The target is immunity protein 53 of a polymorphic toxin system from Micromonosporaceae, or possibly one domain of that protein.

Target sequence: MGWDECLPELLAHLGEMGLVGLVKIDGEREHKPWTVVISGEGLDGASIRVDGNSLDYCLRHAIAALREHFPGELALD

Starting nanobody sequence: QLQLVESGGGLVQAGGSLRLSCTASGFKGDMGWFRQGPGKEREFVASITYSGSYTYYADSVKGRFTISRDNAKNTLYLQMNSLKSEDTAVYYCAATNEIFPGDPLRESDAKYWGKGTRVTVSS

Backbone model:
Amino acid sequence: MGWDECLPELLAHLGEMGLVGLVKIDGEREHKPWTVVISGEGLDGASIRVDGNSLDYCLRHAIAALREHFPGELALD
Amino acid sequence: QLQLVESGGGLVQAGGSLRLSCTASGFKGDMGWFRQGPGKEREFVASITYSGSYTYYADSVKGRFTISRDNAKNTLYLQMNSLKSEDTAVYYCAATNEIFPGDPLRESDAKYWGKGTRVTVSS
């Protein structure tokens, strides 16, 4: 299952963890128009940003980074 | 607190090695090294994400340079081996509080910069 098919559940889960999730599509750009940002106080002043050509790419990389850099903040497995 | 201090630069013969260090506190995002050679624009050398899980290198340094970081010591490192004369440059430490998985740290996204440390490679 692609992460873009689970977007509402993913965003709700981020919210339950006190994190901020943002998904953006910029129709004014053709190169990497999708952006996903994960932020929040649980990330110690950091944020995760992925720009990409598809939402699934952005979500997969953002979640992988959250899992690797802040393993206590994500319980999606 | 939002300060980056490079060290470890110097004069070295071609084929030699140097290890650069950058002390940086308060950063929870990507860090990297850029360099500016005589008469050239500043260019990307290497970058690393906060946890160290993603590393990136310019093609000109792949296989010779290794970036690493020790977050307990708030220190970024660049191990430079097999140095060439074209590696002569001022090397800059750069940082941000953003993590860019899948991309190297871009100069435009680096918010904080050190003053640089000079590396001279003699033939």
């Amino acid at each position: 299952m692609g992460w873009d098919e689970c977007l509402p559940e993913l965003l709700a889960h981020l919210g339950e963890m006190g994190l901020v999730g943002l998904v953006k599509i910029d129709g004014e750009r053709e190169h990497k128009p999708w952006t996903v940002v994960i932020s929040g106080e649980g990330l110690d002043g950091a944020s995760i940003r992925v720009d990409g050509n598809s939402l699934d790419y952005c979500l997969r990389h953002a979640i992988a980074a959250l899992r690797e850099h802040f393993p206590g903040e994500l319980a999606l497995d | 607190q939002l300060q980056l201090v490079e060290s470890g630069g110097g004069l070295v013969q071609a084929g030699g090695s140097l290890r650069l260090s950058c002390t940086a506190s308060g950063f929870k995002g990507d860090m990297g090294w850029f360099r500016q050679g005589p008469g050239k624009e500043r260019e990307f050398v290497a970058s690393i994400t906060y946890s160290g899980s993603y590393t990136y290198y310019a093609d000109s340094v792949k296989g010779r340079f290794t970036i690493s970081r020790d977050n307990a010591k708030n220190t970024l490192y660049l191990q430079m081996n097999s140095l060439k004369s074209e590696d002569t440059a001022v090397y800059y430490c750069a940082a941000t509080n953003e993590i860019f998985p899948g991309d190297p740290l871009r100069e435009s996204d680096a918010k904080y910069w050190g003053k640089g440390t000079r590396v001279t490679v003699s033939s």

The target site includes a strand from Ile48 to Asp51, the loop leading into it, a helical stretch from Tyr57 to His69, and the loop residues Lys32 and Phe70. Numbering is sequential along each chain and follows no antibody scheme.

Every structure and binding effect described here is computed rather than measured. Each round edits the template, meaning the best nanobody design so far.

Problem 1. Binder Tyr54 has no steady target contact, and Glu98 only grazes target Ser47 and Arg49. What do Tyr54Asn and Glu98Leu do together?

Solution. Predicted binding is about the same, and the starting design remains the template. Asn54 makes no steady contact, Leu98 rests against target Ser47, and binder Asn97 gains a hydrogen bond to the backbone of target Gly45. Added contacts need not improve a design.

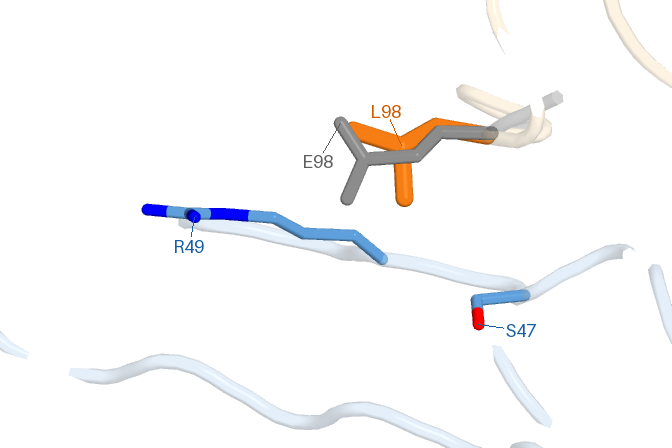
Glu98Leu is shown near target Ser47 and Arg49, with the old side chain gray, the new one orange and target residues blue. Each close-up shows one of several predicted models, with close polar atoms joined by dashes; the description keeps to bonds found in a majority of the models.

Problem 2. Binder Ser51 lies against target His69 and hydrogen-bonds to it, including through the backbone. What follows from Ser51Leu?

Solution. The predicted effect is neutral, so the edit is dropped. Leu51 trades the His69 contacts for packing against target Glu68, suggesting that those hydrogen bonds are replaceable.

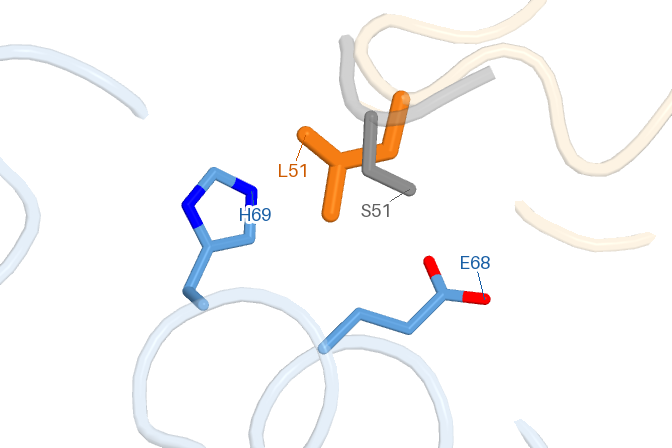
Ser51Leu is shown with target Glu68 and His69.

Problem 3. Binder Lys28 leans on target Asp44 and forms a salt bridge with it. How does Lys28Ala fare?

Solution. The variant is a poorer predicted binder and is set aside. It cannot be placed reliably on the target. Alanine may be too small to offer useful contact at this part of the site.

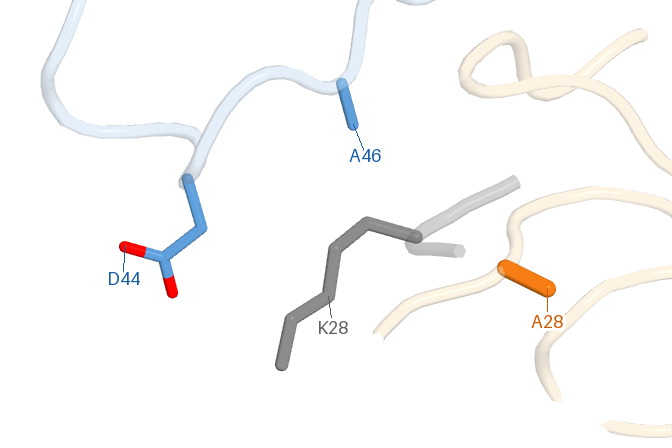
Lys28Ala is shown with target Asp44 and Ala46.

Problem 4. Binder Arg106 forms a salt bridge with target Asp51. What does Arg106Ile do?

Solution. Predicted binding hardly moves, and the template keeps arginine. Ile106 has no lasting target contact, so the lost charge pair appears to contribute little, as is common when water competes for charged groups.

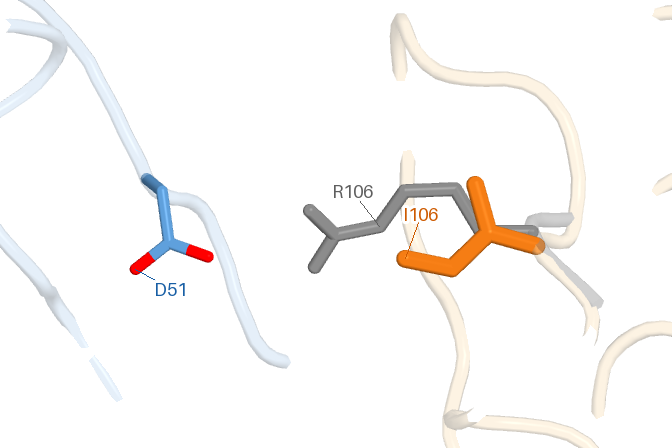
Arg106Ile is shown with target Asp51.

Problem 5. Ser51Ile puts a branched hydrophobic side chain where the binder's serine touches and hydrogen-bonds to target His69. What is the result?

Solution. The variant is an equivalent predicted binder and is not adopted. Ile51 retains the backbone hydrogen bond and the packing with His69, so the serine hydroxyl seems dispensable.

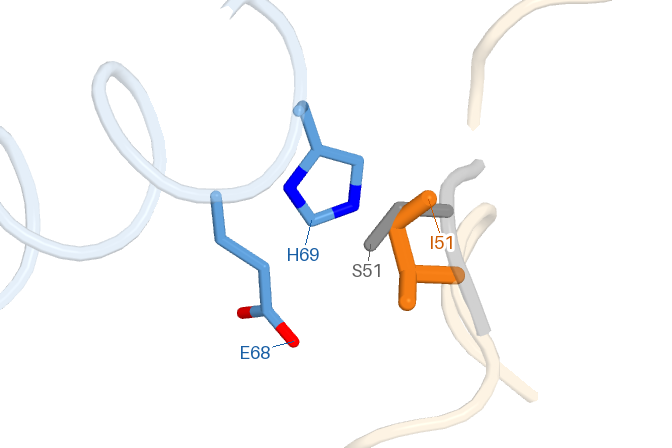
Ser51Ile is shown with target Glu68 and His69.

Problem 6. Binder Glu98 just brushes target Ser47 and Arg49. What happens with Glu98Ile?

Solution. This is a better predicted binder and becomes the template. Ile98 still only brushes those residues, while binder Asn97 gains a hydrogen bond to the backbone of target Gly45. That bond also appears in round 1 without benefit, so contacts alone do not explain the gain. Isoleucine branches at its beta carbon and favors an extended backbone, which may help its neighbors pair with the target strand.

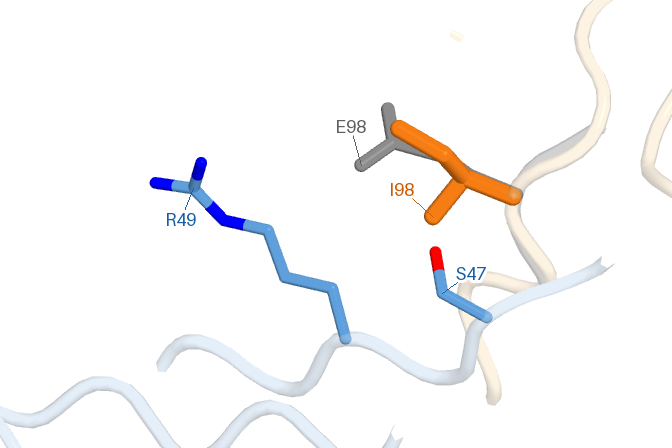
Glu98Ile is shown with target Ser47 and Arg49.

Problem 7. In this template, binder Ser51 touches and hydrogen-bonds to target Glu68 and His69, while binder Pro101 nestles against target Ile48, Val50 and Ala65. How does Ser51Tyr with Pro101Trp fare?

Solution. The predicted effect is strongly negative, and neither edit is kept. No dependable bound structure emerges. Tryptophan may overfill the hydrophobic spot occupied by the compact proline, but this round cannot separate the two edits.

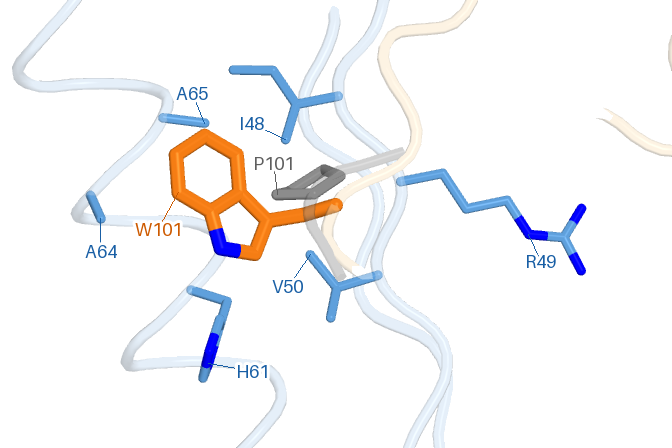
Pro101Trp is shown with target residues including Ile48, Val50, His61 and Ala65.

Problem 8. Binder Lys28 still contacts target Asp44 through packing and a salt bridge. What does Lys28Thr do?

Solution. Predicted binding holds level, and lysine stays. Thr28 settles against target Ala46 and Phe70 instead. Taken with the alanine result, this suggests that the position needs some side-chain contact, though not necessarily a charge.

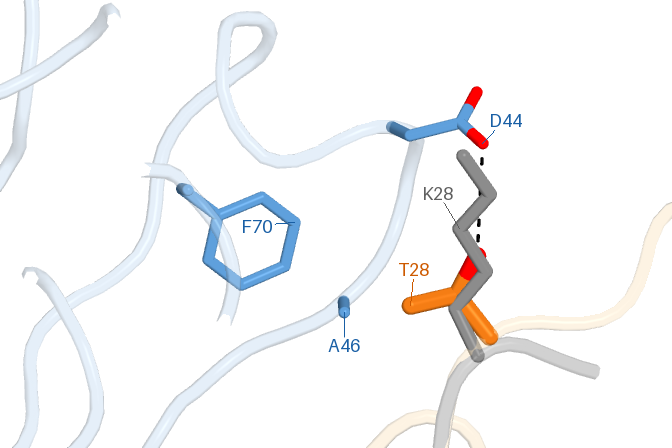
Lys28Thr is shown with target Asp44, Ala46 and Phe70.

Problem 9. Binder Phe100 rests on target Arg49. What is the effect of Phe100Trp?

Solution. The result is a poorer predicted binder, so the template stands. Its placement on the target is uncertain. Tryptophan often stacks well with arginine, but its double ring may be too bulky here.

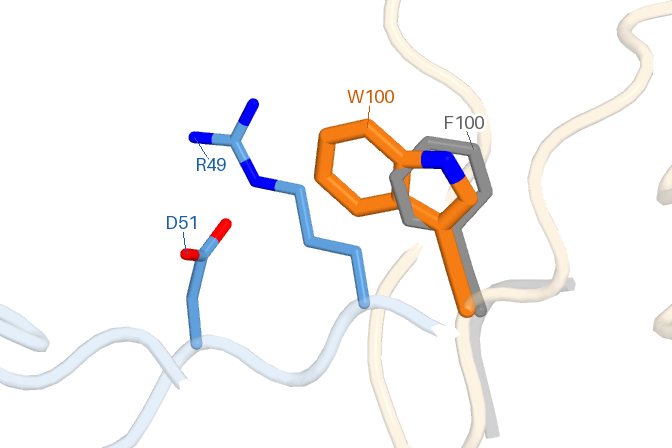
Phe100Trp is shown with target Arg49 and Asp51.

Problem 10. Binder Asn97 hydrogen-bonds to the backbone of target Gly45 and pairs backbone to backbone with target Ser47. What follows from Asn97Phe?

Solution. The variant is a far poorer predicted binder and is discarded. No trustworthy complex is modelled. A phenyl ring cannot replace the amide's hydrogen bonding and probably crowds the target loop.

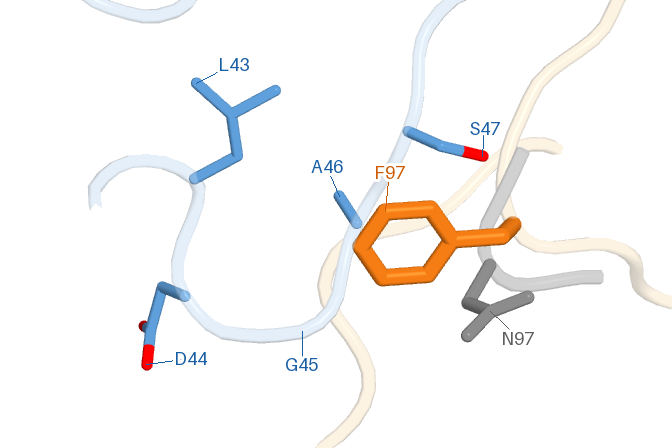
Asn97Phe is overlaid on the template's pose, beside target Leu43 through Ser47.

Problem 11. Binder Ile99 makes backbone hydrogen bonds with target Ser47 and Arg49, and its side chain sits among target Ile48, His69 and Phe70. How does Ile99His fare?

Solution. The predicted effect is large and negative, so isoleucine stays. The variant has no reliable bound position. A flat, polar imidazole likely suits this largely hydrophobic patch between strand and helix poorly.

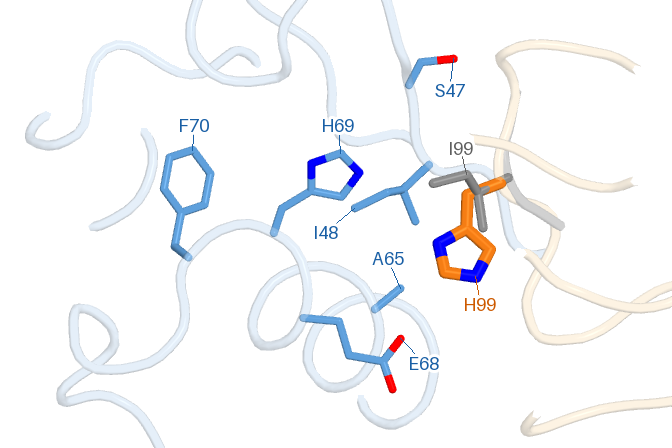
Ile99His is shown with target residues including Ile48, His69 and Phe70.

Problem 12. Binder Phe100 contacts target Arg49, while binder Ala110 has no steady target partner. What do Phe100Leu and Ala110Val do together?

Solution. Predicted binding is essentially unchanged, and neither edit carries forward. Leu100 still meets Arg49, suggesting that an aromatic ring is optional, and Val110 finds no partner. Binder Lys28 shifts its packing from target Asp44 to Phe70, and binder Ser51 loses its hydrogen bonds to target His69.

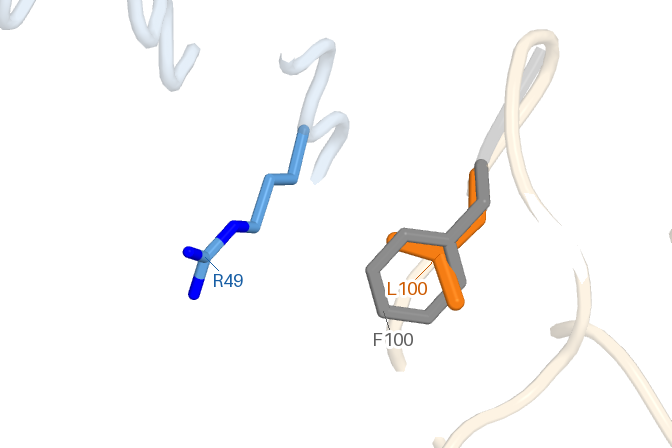
Phe100Leu is shown with target Arg49.

Problem 13. Binder Ser51 engages target Glu68 and His69, and binder Phe100 lies on target Arg49. What comes of Ser51Tyr with Phe100Tyr?

Solution. The predicted effect is neutral, leaving the template as it is. Tyr51 touches both of serine's partners and hydrogen-bonds to His69, while Tyr100 keeps the Arg49 contact. Elsewhere, added packing against target Ala46 and His61 may offset lost contacts with target Gly45 and His69. Because Tyr51 is tolerated here, Pro101Trp is the likelier cause of the loss in round 7.

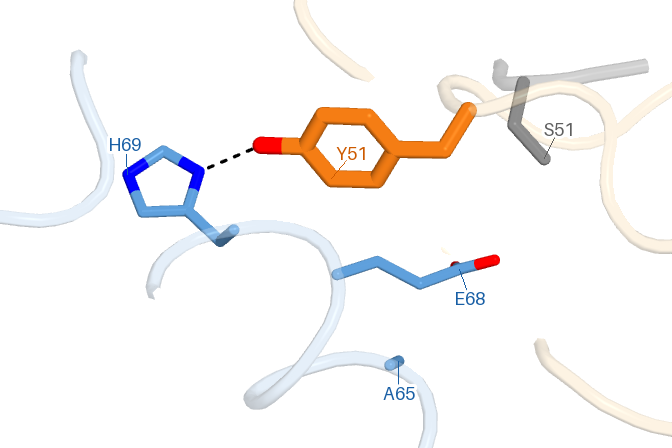
Ser51Tyr is shown with target Ala65, Glu68 and His69.

Problem 14. Binder Ile98 makes only glancing contact with target Ser47 and Arg49. What does Ile98Ala do?

Solution. It gives a poorer predicted binder, and isoleucine is retained. The bound arrangement becomes uncertain. So little direct contact is at stake that isoleucine may act by shaping the binder loop, since alanine favors an extended backbone less.

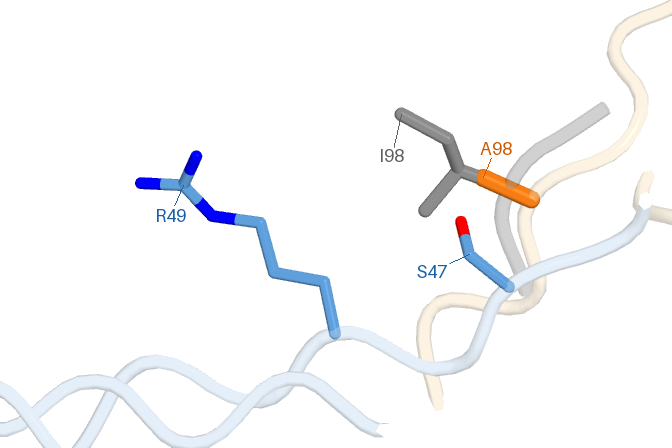
Ile98Ala is shown with target Ser47 and Arg49.

Problem 15. Asn97Trp replaces the binder residue that hydrogen-bonds to the backbones of target Gly45 and Ser47. What is the outcome?

Solution. The predicted effect is negative, and the edit is dropped. As with phenylalanine, no reliable complex emerges, which suggests that large rings fit badly beside this target loop.

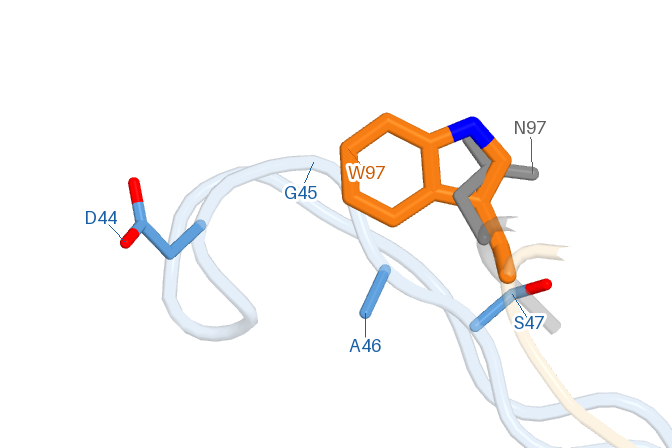
Asn97Trp is overlaid on the template's pose, beside target Asp44 through Ser47.

Problem 16. Binder Gly102 scarcely reaches target Tyr57. How does Gly102Val fare?

Solution. The variant is a far better predicted binder and becomes the template. Val102 presses against target Tyr57 and His61, and binder Ser53 gains packing with target Glu68. Valine probably covers ring surfaces that glycine leaves exposed, and it may also stiffen the binder loop.

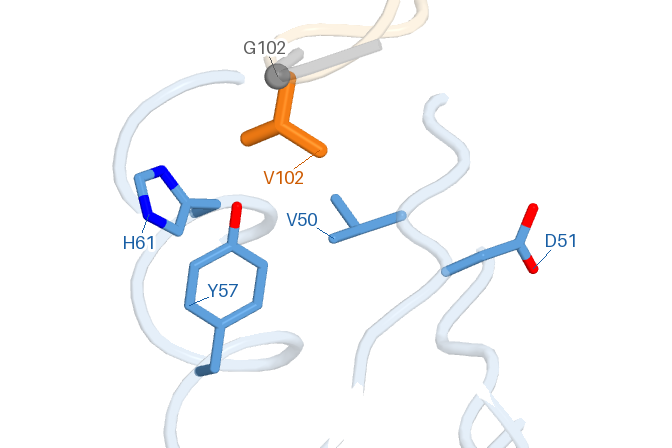
Gly102Val is shown with target Val50, Asp51, Tyr57 and His61.

Problem 17. Binder Ala110 has no consistent contact with the target. What does Ala110Val do alone?

Solution. Predicted binding stays much the same, so alanine remains. Val110 also makes no steady contact, which likely explains the result. The packing between binder Ser53 and target Glu68 disappears at no evident cost.

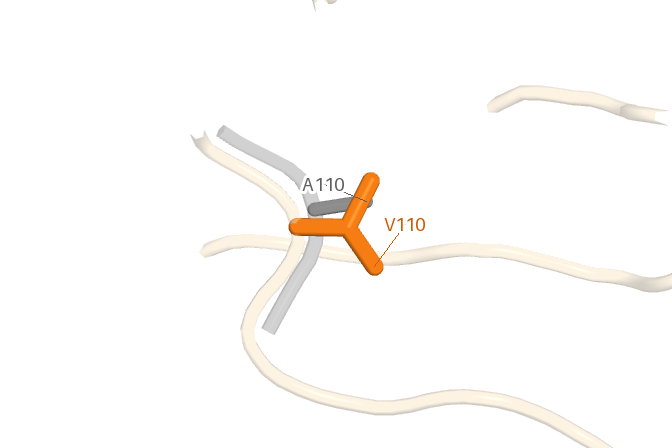
Ala110Val is shown, with no target residue near enough to draw.

Problem 18. Binder Tyr54 now lies against target His69, and binder Phe100 against target Arg49. What follows from Tyr54Asn with Phe100Met?

Solution. The predicted effect is positive, and both edits enter the template. Asn54 has no steady contact, Met100 only skims Arg49, and binder Ser51 loses its hold on His69. Meanwhile binder Lys28 reaches target Phe70, and target Asp51 gains a hydrogen bond from binder Asp103 to its backbone and a salt bridge with binder Arg106. The interface may settle more favorably overall, but neither edit can be credited alone.

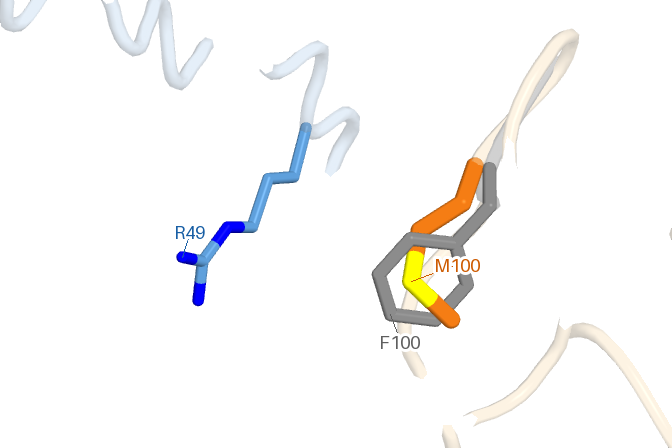
Phe100Met is shown with target Arg49.

Problem 19. Binder Ile99 still pairs with the backbones of target Ser47 and Arg49 and touches target Ile48, His69 and Phe70. What does Ile99Thr do?

Solution. It yields a far poorer predicted binder and is not kept. Thr99 preserves the backbone pairing and the Ile48 contact but loses His69 and Phe70. Binder Ser51 gains a hydrogen bond to target Glu68, while binder Lys28, Asn97 and Asp103 lose contacts with target Phe70, Gly45 and Asp51, respectively. Backbone pairing seems insufficient without a hydrophobic side chain to fill this patch.

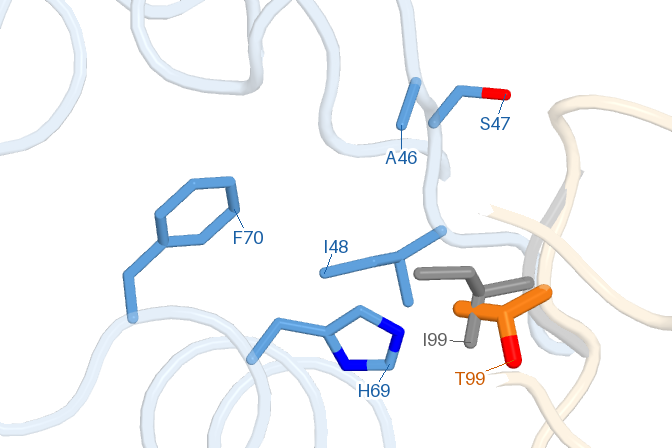
Ile99Thr is shown with target residues including Ile48, His69 and Phe70.

The best design is the template from round 18, carrying Tyr54Asn, Glu98Ile, Phe100Met and Gly102Val. It is a far better predicted binder than the start, and its interface is modelled with confidence.

Final sequence: QLQLVESGGGLVQAGGSLRLSCTASGFKGDMGWFRQGPGKEREFVASITYSGSNTYYADSVKGRFTISRDNAKNTLYLQMNSLKSEDTAVYYCAATNIIMPVDPLRESDAKYWGKGTRVTVSS

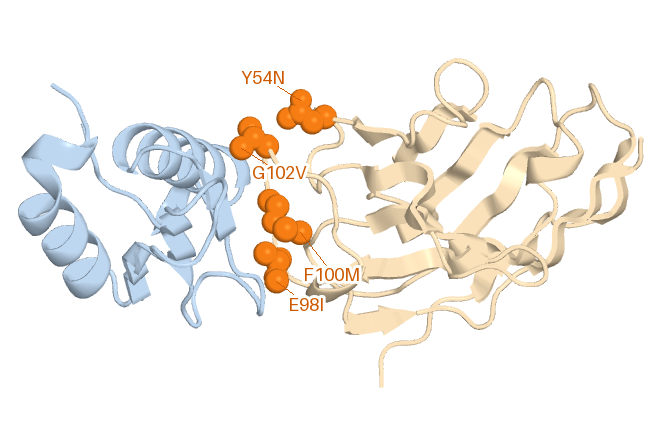
The final complex is shown with the target pale blue, the binder pale orange and side chains that differ from the start as orange spheres.

Against this target, the predictions favor a binder loop that pairs with the backbone at target Ser47 and Arg49 while placing compact hydrophobic side chains against the strand and helix. Binder Ile99 fills the patch at target Ile48, His69 and Phe70, binder Pro101 covers target Val50 and Ala65, and binder Val102 meets target Tyr57 and His61. Beside them, the predictions favor a small hydrogen-bonding residue, asparagine, at binder position 97, and isoleucine at 98, perhaps for backbone shape.

The surrounding binder positions are more permissive. Position 28 accepts lysine or threonine, 51 accepts varied side chains, and the Arg106 salt bridge appears optional in the starting design. Position 100 accommodates phenylalanine and, alongside other edits, leucine, tyrosine or methionine. The predictions disfavor large aromatic rings at 97, polar replacements at 99, alanine at 28 or 98, and tryptophan at 100 and probably at 101.